Mutational analysis of a minibinder against a metal-sensitive transcriptional regulator

The target was a metal-sensitive transcriptional regulator from Actinomycetota.

Target sequence: MTDTETSDTKTSDTKTNKATGSSDERTGSYGYRKDELRKRLSRIEGQVRGIGRMVEDEKYCVDILTQIAAVRAAVDRVALGVMEDHMKGCMAEAASSDDAAAHLGELMDVLERFVALRR

Starting minibinder sequence: DELREYLEESAEEVVEFLKEEIEEYEQEIEDQLDLVEEDPDVDEEISAEFIEDQKEKIERVKRIVAMLQSFVASLMAQ

Computed backbone of the complex, before any changes:
Amino acid sequence: MTDTETSDTKTSDTKTNKATGSSDERTGSYGYRKDELRKRLSRIEGQVRGIGRMVEDEKYCVDILTQIAAVRAAVDRVALGVMEDHMKGCMAEAASSDDAAAHLGELMDVLERFVALRR
Amino acid sequence: DELREYLEESAEEVVEFLKEEIEEYEQEIEDQLDLVEEDPDVDEEISAEFIEDQKEKIERVKRIVAMLQSFVASLMAQ
Repeated sequence: MTDTETSDTKTSDTKTNKATGSSDERTGSYGYRKDELRKRLSRIEGQVRGIGRMVEDEKYCVDILTQIAAVRAAVDRVALGVMEDHMKGCMAEAASSDDAAAHLGELMDVLERFVALRR
Repeated sequence: DELREYLEESAEEVVEFLKEEIEEYEQEIEDQLDLVEEDPDVDEEISAEFIEDQKEKIERVKRIVAMLQSFVASLMAQ
């Protein structure tokens, strides 16, 4: 049974009822993201163990391959989320800085590594 | 100024790569939808999860591309 409910888009945070401005920006903090990443990775661990059971049960290979593809997509989704969150931070810092080229250079270093790992 | 041109060219190459990844994800979604339609033995729940993950990846990559293009445009305007 899959846990598709939540679509956990905790709209986190739309928080737009923020009469107090941005005092509710508990985001971006490494701590909040850390918990979400751990939950996602824990689910992926369960999916991998499920594949192990399919192998033990000698399930049809097409079903096993399909499940492997789903795990691979889930891992990739985590990687893209990590990268997107990093870019949001870089852009927020660039907006408050006089040196946009330096911030872009730092971001490009990370993006080039990200791209290289995906080739 | 040479640094700015280098960064712009590097960003354009990254954007191009990411757009190609979007096309690959879109193709994978189409391929999976075709498989579900043609093969009744395919597990629909596993396929739906895969397709949803691919759609979410596409949206994230589009945001990354838009942010990078906006950043480059801001740099070049200075």

Every gain, loss or absence of effect described here, like every structure, was computed rather than measured.

(1) Val14Trp, in the binder's first helix, was predicted to diminish binding sharply. The valine had rested against target Met108 and Val115, and tryptophan additionally reached Leu111 and Glu112. However, binder Leu7 and Ala11 lost contact with target Met108, and binder Tyr25 lost its hydrogen bond to target Arg118. The indole was probably too bulky to fit without displacing the rest of the helix. The starting design remained the incumbent.

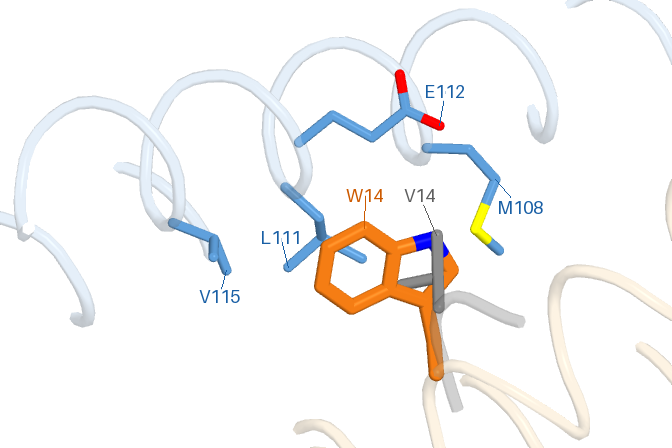
Val14Trp is shown with the old side chain in gray, the new one in orange, and target Met108, Leu111, Glu112 and Val115 in blue. In every panel, a dashed line is a polar contact in that particular model; the discussion ignores those that don't recur across predictions.

(2) Together, Glu21Phe in the first helix and Ile46Phe in the second were predicted to diminish binding. Position 21 exchanged a salt bridge with target Arg118 for packing against Phe114, Val115 and Arg118. At position 46, isoleucine had touched target Thr66 and Gln67, whereas phenylalanine kept only Thr66. Either the lost charge pair or a poorer fit at position 46 could have been responsible, and neither mutation was kept.

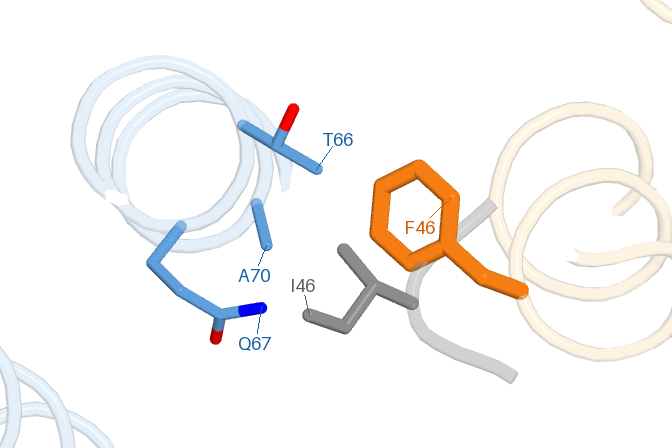
Ile46Phe is shown beside target Thr66, Gln67 and Ala70.

(3) The second-helix mutation Ile64His was predicted to diminish binding greatly. Histidine retained the isoleucine's contacts with target Glu84 and Met87 and added Leu80 and Met83, while binder Leu7 and Val14 separated from target Met108 and Val115, respectively. A polar imidazole is costly to bury among leucine and methionine side chains, which may explain why touching more of the target did not help.

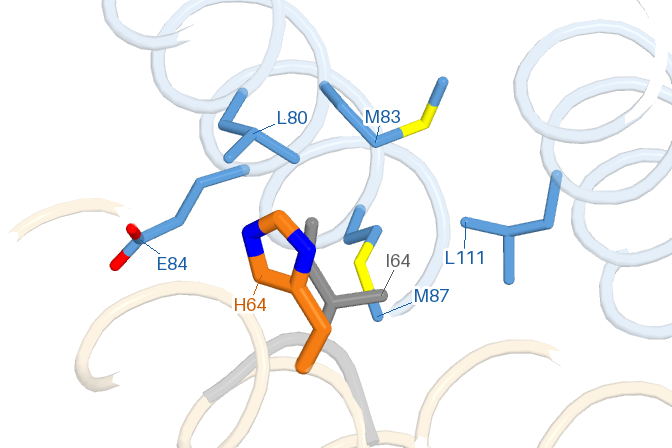
Ile64His is shown among target Leu80, Met83, Glu84, Met87 and Leu111.

(4) A variant combining Ala11Phe in the first helix with Phe50Tyr in the second was predicted to boost binding. Alanine had reached only target Met108, but phenylalanine spread across the hydrophobic patch of Leu107, Met108 and Leu111. Tyrosine extended position 50 from target Ala69 to Thr66 and Ala70. Broader packing plausibly outweighed the loss of a salt bridge between binder Asp53 and target Arg77, although the credit could not be divided between the mutations. Both passed into the new incumbent.

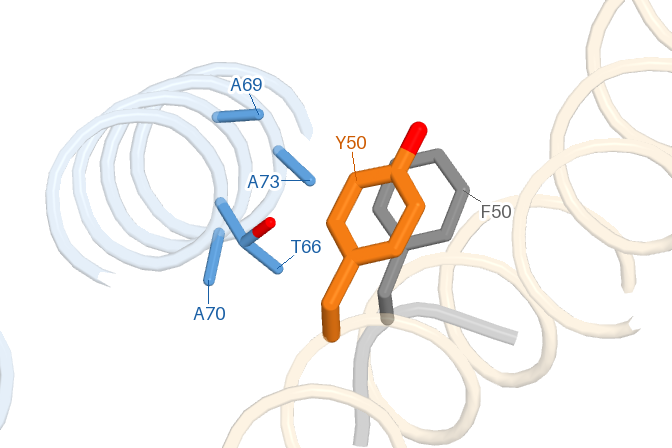
Phe50Tyr appears with target Thr66, Ala69, Ala70 and Ala73.

(5) Leu35Lys, late in the first helix, was predicted to diminish binding severely. The leucine had only grazed target Val62, and lysine found no stable partner, so the direct contacts explained little. Elsewhere, binder Asp39 and Ile46 stopped packing against target Tyr60 and Asp63, respectively. The leucine may therefore have served mainly to hold the region around the binder's loop in shape.

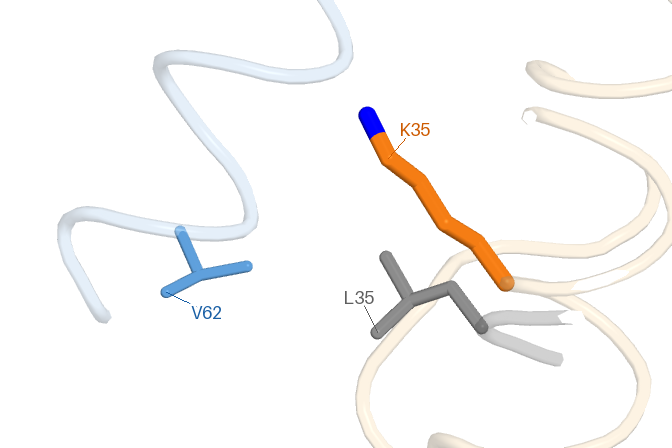
Leu35Lys is drawn with target Val62.

(6) Near the end of the second helix, Leu75Lys was predicted to diminish binding. A marginal contact with target Leu104 gave way to a hydrogen bond with the backbone of target Ala94. That bond presumably did not repay the cost of bringing a charged group to the edge of a nonpolar surface, and the incumbent kept its leucine.

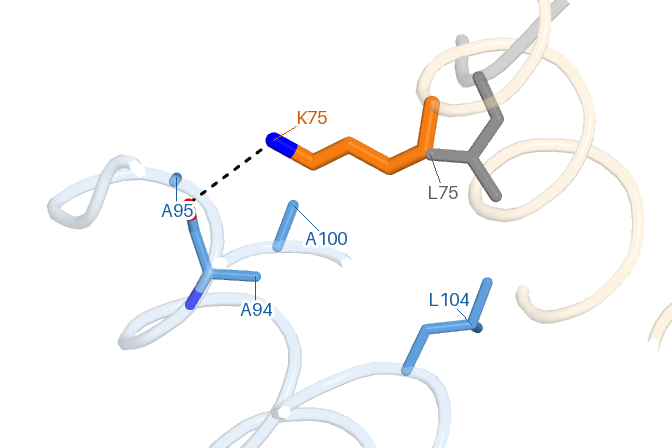
Leu75Lys is shown near target Ala94, Ala95, Ala100 and Leu104.

(7) Tyr50Leu, in the second helix, left predicted binding essentially unchanged. Leucine covered target Thr66, Ala69 and Ala70 just as tyrosine had, and binder Asp53 recovered its salt bridge with target Arg77. This patch of small side chains apparently required neither an aromatic ring nor a hydroxyl group from the binder. The incumbent retained tyrosine.

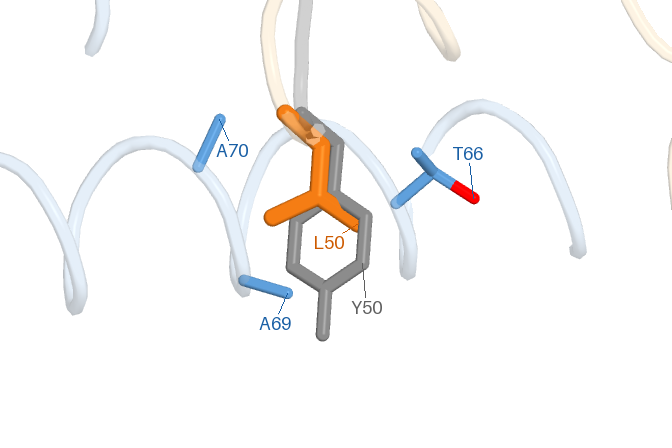
Tyr50Leu appears alongside target Thr66, Ala69 and Ala70.

(8) Leu18Tyr in the first helix, paired with Asp39Ile in the loop, was predicted to diminish binding markedly. Position 18 still lay against target Phe114, while position 39 gave up its hydrogen bond and packing with target Tyr60 and touched Val62 instead. Binder Phe11 also withdrew from target Leu107 and Leu111. Crowding by the larger tyrosine and loss of the loop's polar anchor were both plausible causes, which this variant could not distinguish.

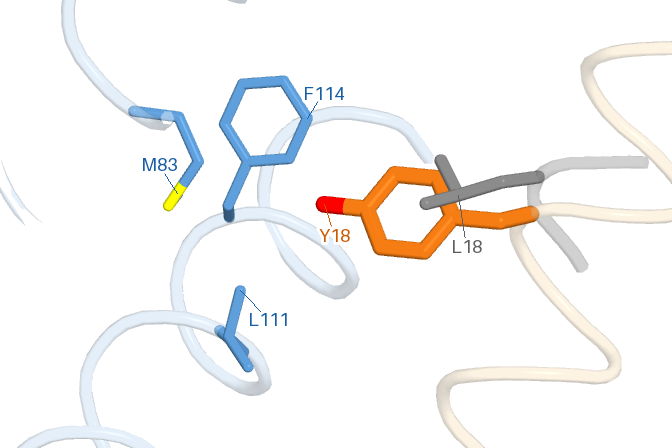
Leu18Tyr is shown with target Met83, Leu111 and Phe114.

(9) The loop mutation Asp39Asn was predicted to diminish binding. Asparagine preserved the hydrogen bond to target Tyr60 but no longer packed against it, and binder Ile46 and Tyr50 lost contact with target Asp63 and Thr66, respectively. Relief of a close approach between the negative charges of binder Asp43 and target Asp63 did not compensate. Aspartate thus seemed to seat the loop in a way that the hydrogen bond alone could not.

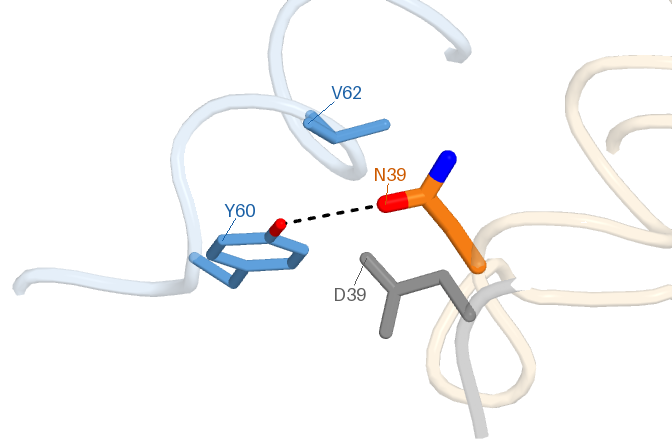
Asp39Asn is drawn beside target Tyr60 and Val62.

(10) In the first helix, Tyr25Arg was predicted to diminish binding by a wide margin. Tyrosine had formed a hydrogen bond with target Arg118, whereas arginine set a positive charge beside it. Binder Lys57 also came close to that target arginine, and binder Glu21 ceased to pack against it. Repulsion within this cluster of cations was the likely cause.

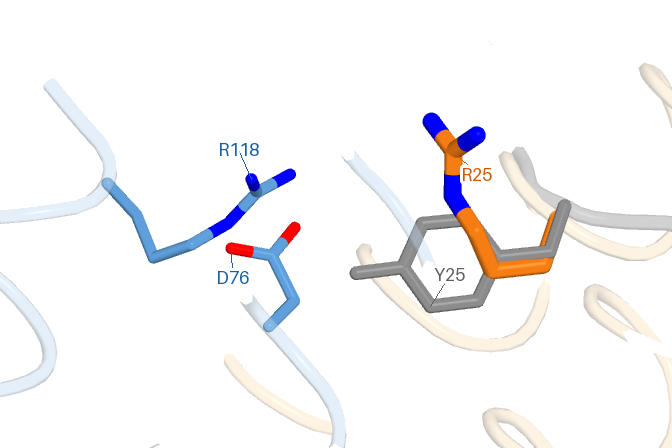
Tyr25Arg appears with target Asp76 and Arg118.

(11) Phe17Tyr, also in the first helix, was predicted to diminish binding. The ring stayed against target Val115, Arg118 and Arg119 and gained a hydrogen bond to the Arg118 backbone. Further away, binder Leu68 shifted from target Met91 to Met87. These contacts offered no clear explanation for the decline, and the mutation was not kept.

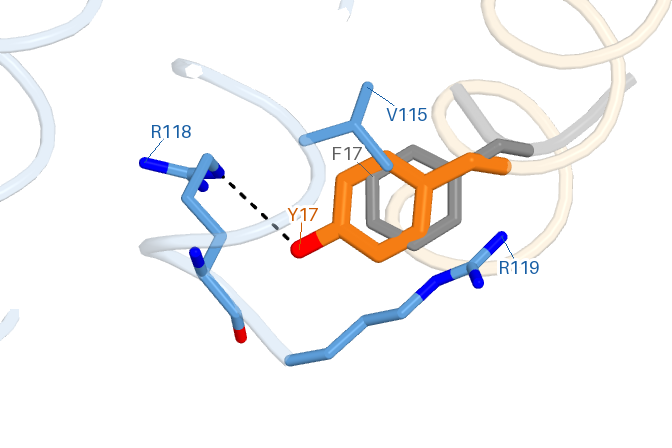
Phe17Tyr is shown next to target Val115, Arg118 and Arg119.

(12) Predicted binding was about the same with Arg60Tyr in the second helix. Arginine had packed against target Leu80 and Gly81 and formed a salt bridge with Glu84, but it also lay near the positive charge of target Arg40. Tyrosine removed that conflict, maintained the packing and met Glu84 through a hydrogen bond. The lost repulsion and lost salt bridge may have roughly cancelled. The incumbent was unchanged.

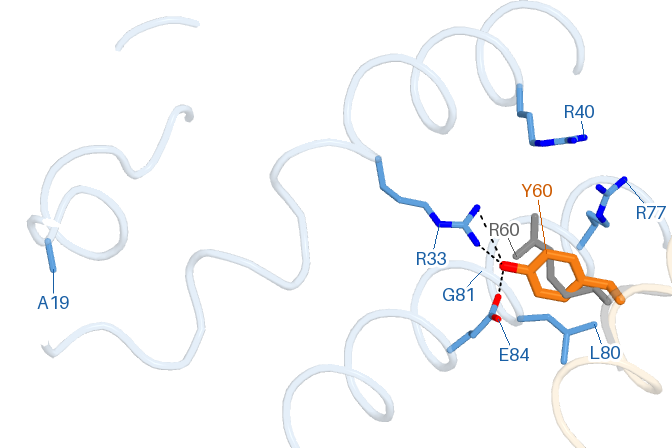
Arg60Tyr is shown with target residues including Arg40, Arg77, Leu80, Gly81 and Glu84.

(13) The first-helix variant Phe17Gly was predicted to diminish binding. Of the ring's contacts with target Val115, Arg118 and Arg119, only a faint approach to Val115 survived. Binder Ser10 and Val14 gained contacts with target Glu112, but binder Phe11 left target Leu107 and Leu111. Glycine removes packing surface and tends to loosen helices, and either effect could have unsettled this part of the interface.

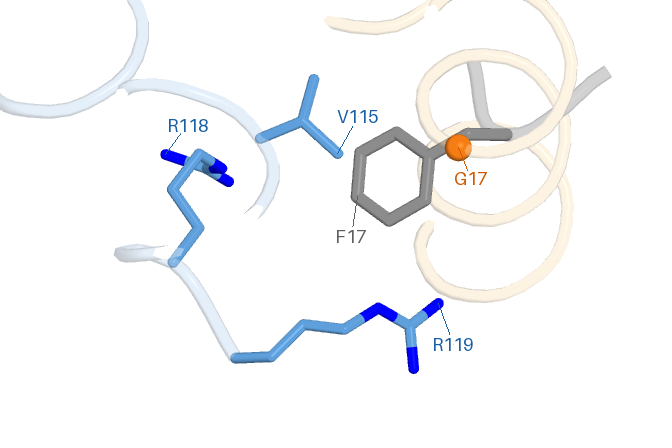
Phe17Gly is drawn with target Val115, Arg118 and Arg119.

(14) Reversing a first-helix charge with Glu21Lys was predicted to diminish binding. Lysine still lay along target Arg118 and formed a hydrogen bond to its backbone, but the salt bridge disappeared, as did the hydrogen bond from binder Tyr25 to the same arginine. In keeping with the earlier variant containing Glu21Phe, this suggested that the target's Arg118 was best served by an acidic partner.

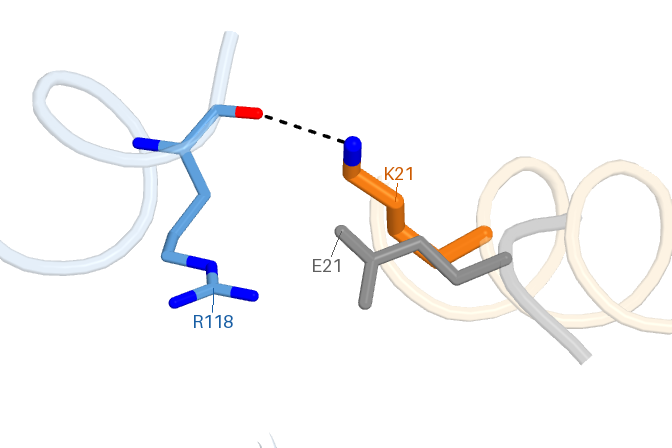
Glu21Lys is shown beside target Arg118.

(15) Phe71Ile, late in the second helix, was predicted to boost binding. Isoleucine kept the contacts with target Met91 and Leu104 but relinquished Leu107. Meanwhile, binder Phe11 reached target Leu104, binder Val14 gained target Met108, and binder Leu68 moved from target Met91 and Leu111 to Met87. The smaller hydrophobic side chain may have allowed the first helix to settle more closely onto the target. This variant became the incumbent.

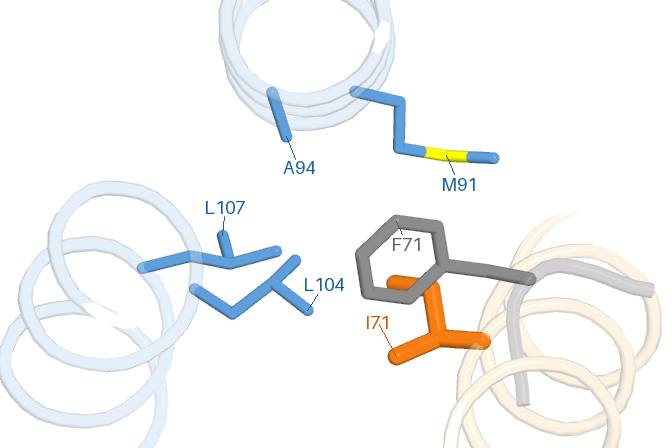
Phe71Ile appears among target Met91, Ala94, Leu104 and Leu107.

(16) No appreciable change in binding was predicted for Glu13Asp in the first helix. Neither residue made a lasting contact with the target, and the rest of the interface was undisturbed. Shortening an acidic side chain that had no partner seemed to matter little, and glutamate was retained.

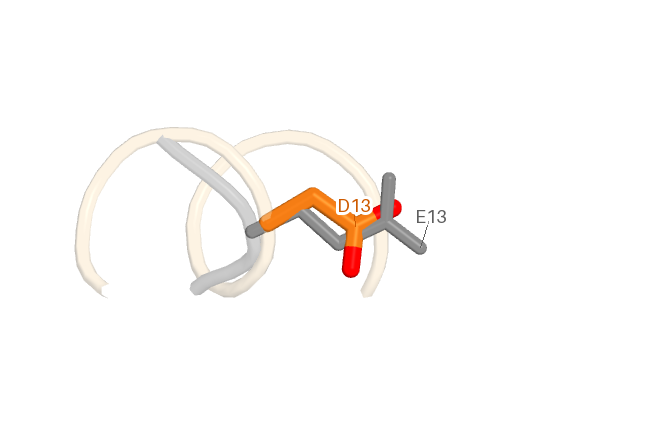
Glu13Asp is shown with no target residue near enough to be drawn.

(17) Arg60Ile, in the second helix, was predicted to boost binding. In the incumbent, arginine had paired with target Glu84 and touched Leu80 and Gly81, but sat near target Arg40 and Arg77. Isoleucine packed against target Arg77, Leu80 and Glu84 without that repulsion. Because tyrosine had also removed the charge without benefit, albeit in an earlier incumbent, the fit of a compact aliphatic side chain probably contributed. The mutation was carried forward.

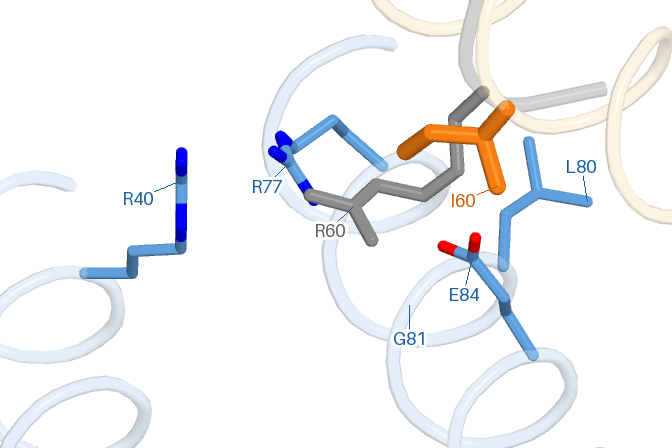
Arg60Ile is shown with target Arg40, Arg77, Leu80, Gly81 and Glu84.

(18) Phe17Tyr and Glu23Ala, combined in the first helix, were predicted to leave binding much as it was. Tyrosine kept target Val115 but lost Arg118 and Arg119, and binder Val14 parted from Val115. Position 23 had no persistent target contact before or after. The contacts did not explain why Phe17Tyr was now tolerated, and either Glu23Ala or the changed incumbent could have been responsible. Neither mutation was adopted.

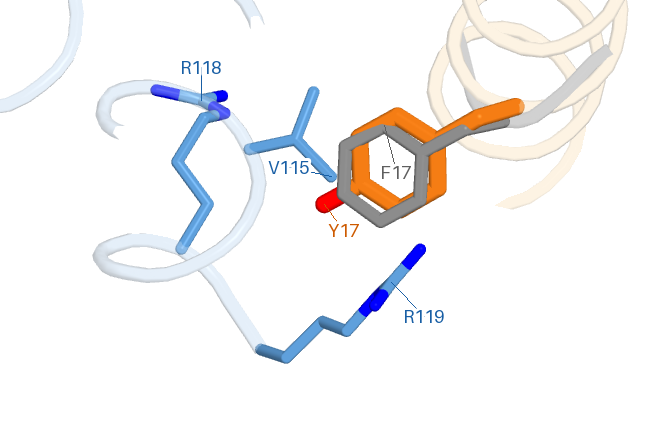
Phe17Tyr appears alongside target Val115, Arg118 and Arg119.

The best design overall was variant 17, which carried Ala11Phe, Phe50Tyr, Arg60Ile and Phe71Ile. Together these mutations were predicted to boost binding greatly over the starting design, and the interface was modelled with confidence.

Final sequence: DELREYLEESFEEVVEFLKEEIEEYEQEIEDQLDLVEEDPDVDEEISAEYIEDQKEKIEIVKRIVAMLQSIVASLMAQ

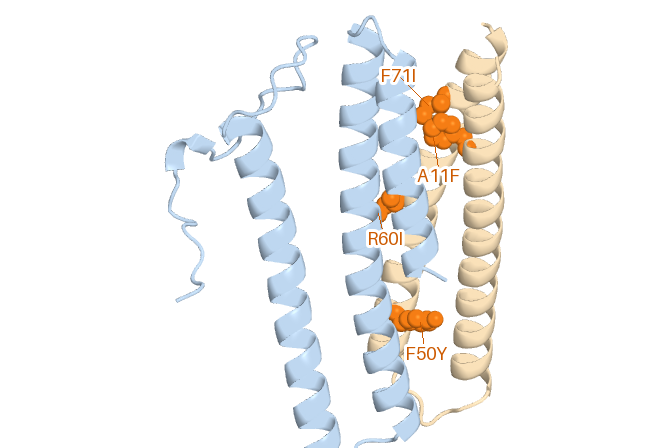
The final complex is shown with the target in pale blue, the binder in pale orange, and the side chains that differ from the start as orange spheres.

The predictions favored a binder that covered the target's nonpolar surface with side chains of well-matched size. Against target Leu104, Leu107, Met108, Leu111 and Val115, the preferred first helix presented Leu7, Phe11, a small Val14 and an aromatic Phe17, although Phe11 was never tested alone. Along the second helix, isoleucine was favored at binder positions 60, 64 and 71, facing target Leu80, Met87 and Met91, respectively. Binder position 50 accepted tyrosine or leucine over target Ala69 and Ala70.

Around this core, the predictions favored complementary polar partners: binder Glu21 and Tyr25 for target Arg118, and binder Asp39 for target Tyr60. Salt bridges from binder Glu56, Lys57 and Arg63 to target Arg77, Asp76 and Glu84, respectively, were also present, but these positions were not varied. The changes to avoid were positive charge beside target Arg118 and, on the binder, tryptophan at position 14, glycine at 17, histidine at 64, and lysine in place of the peripheral Leu35 or Leu75. Extra contacts at a mutated residue were a poor guide to predicted binding when they came at the expense of packing elsewhere.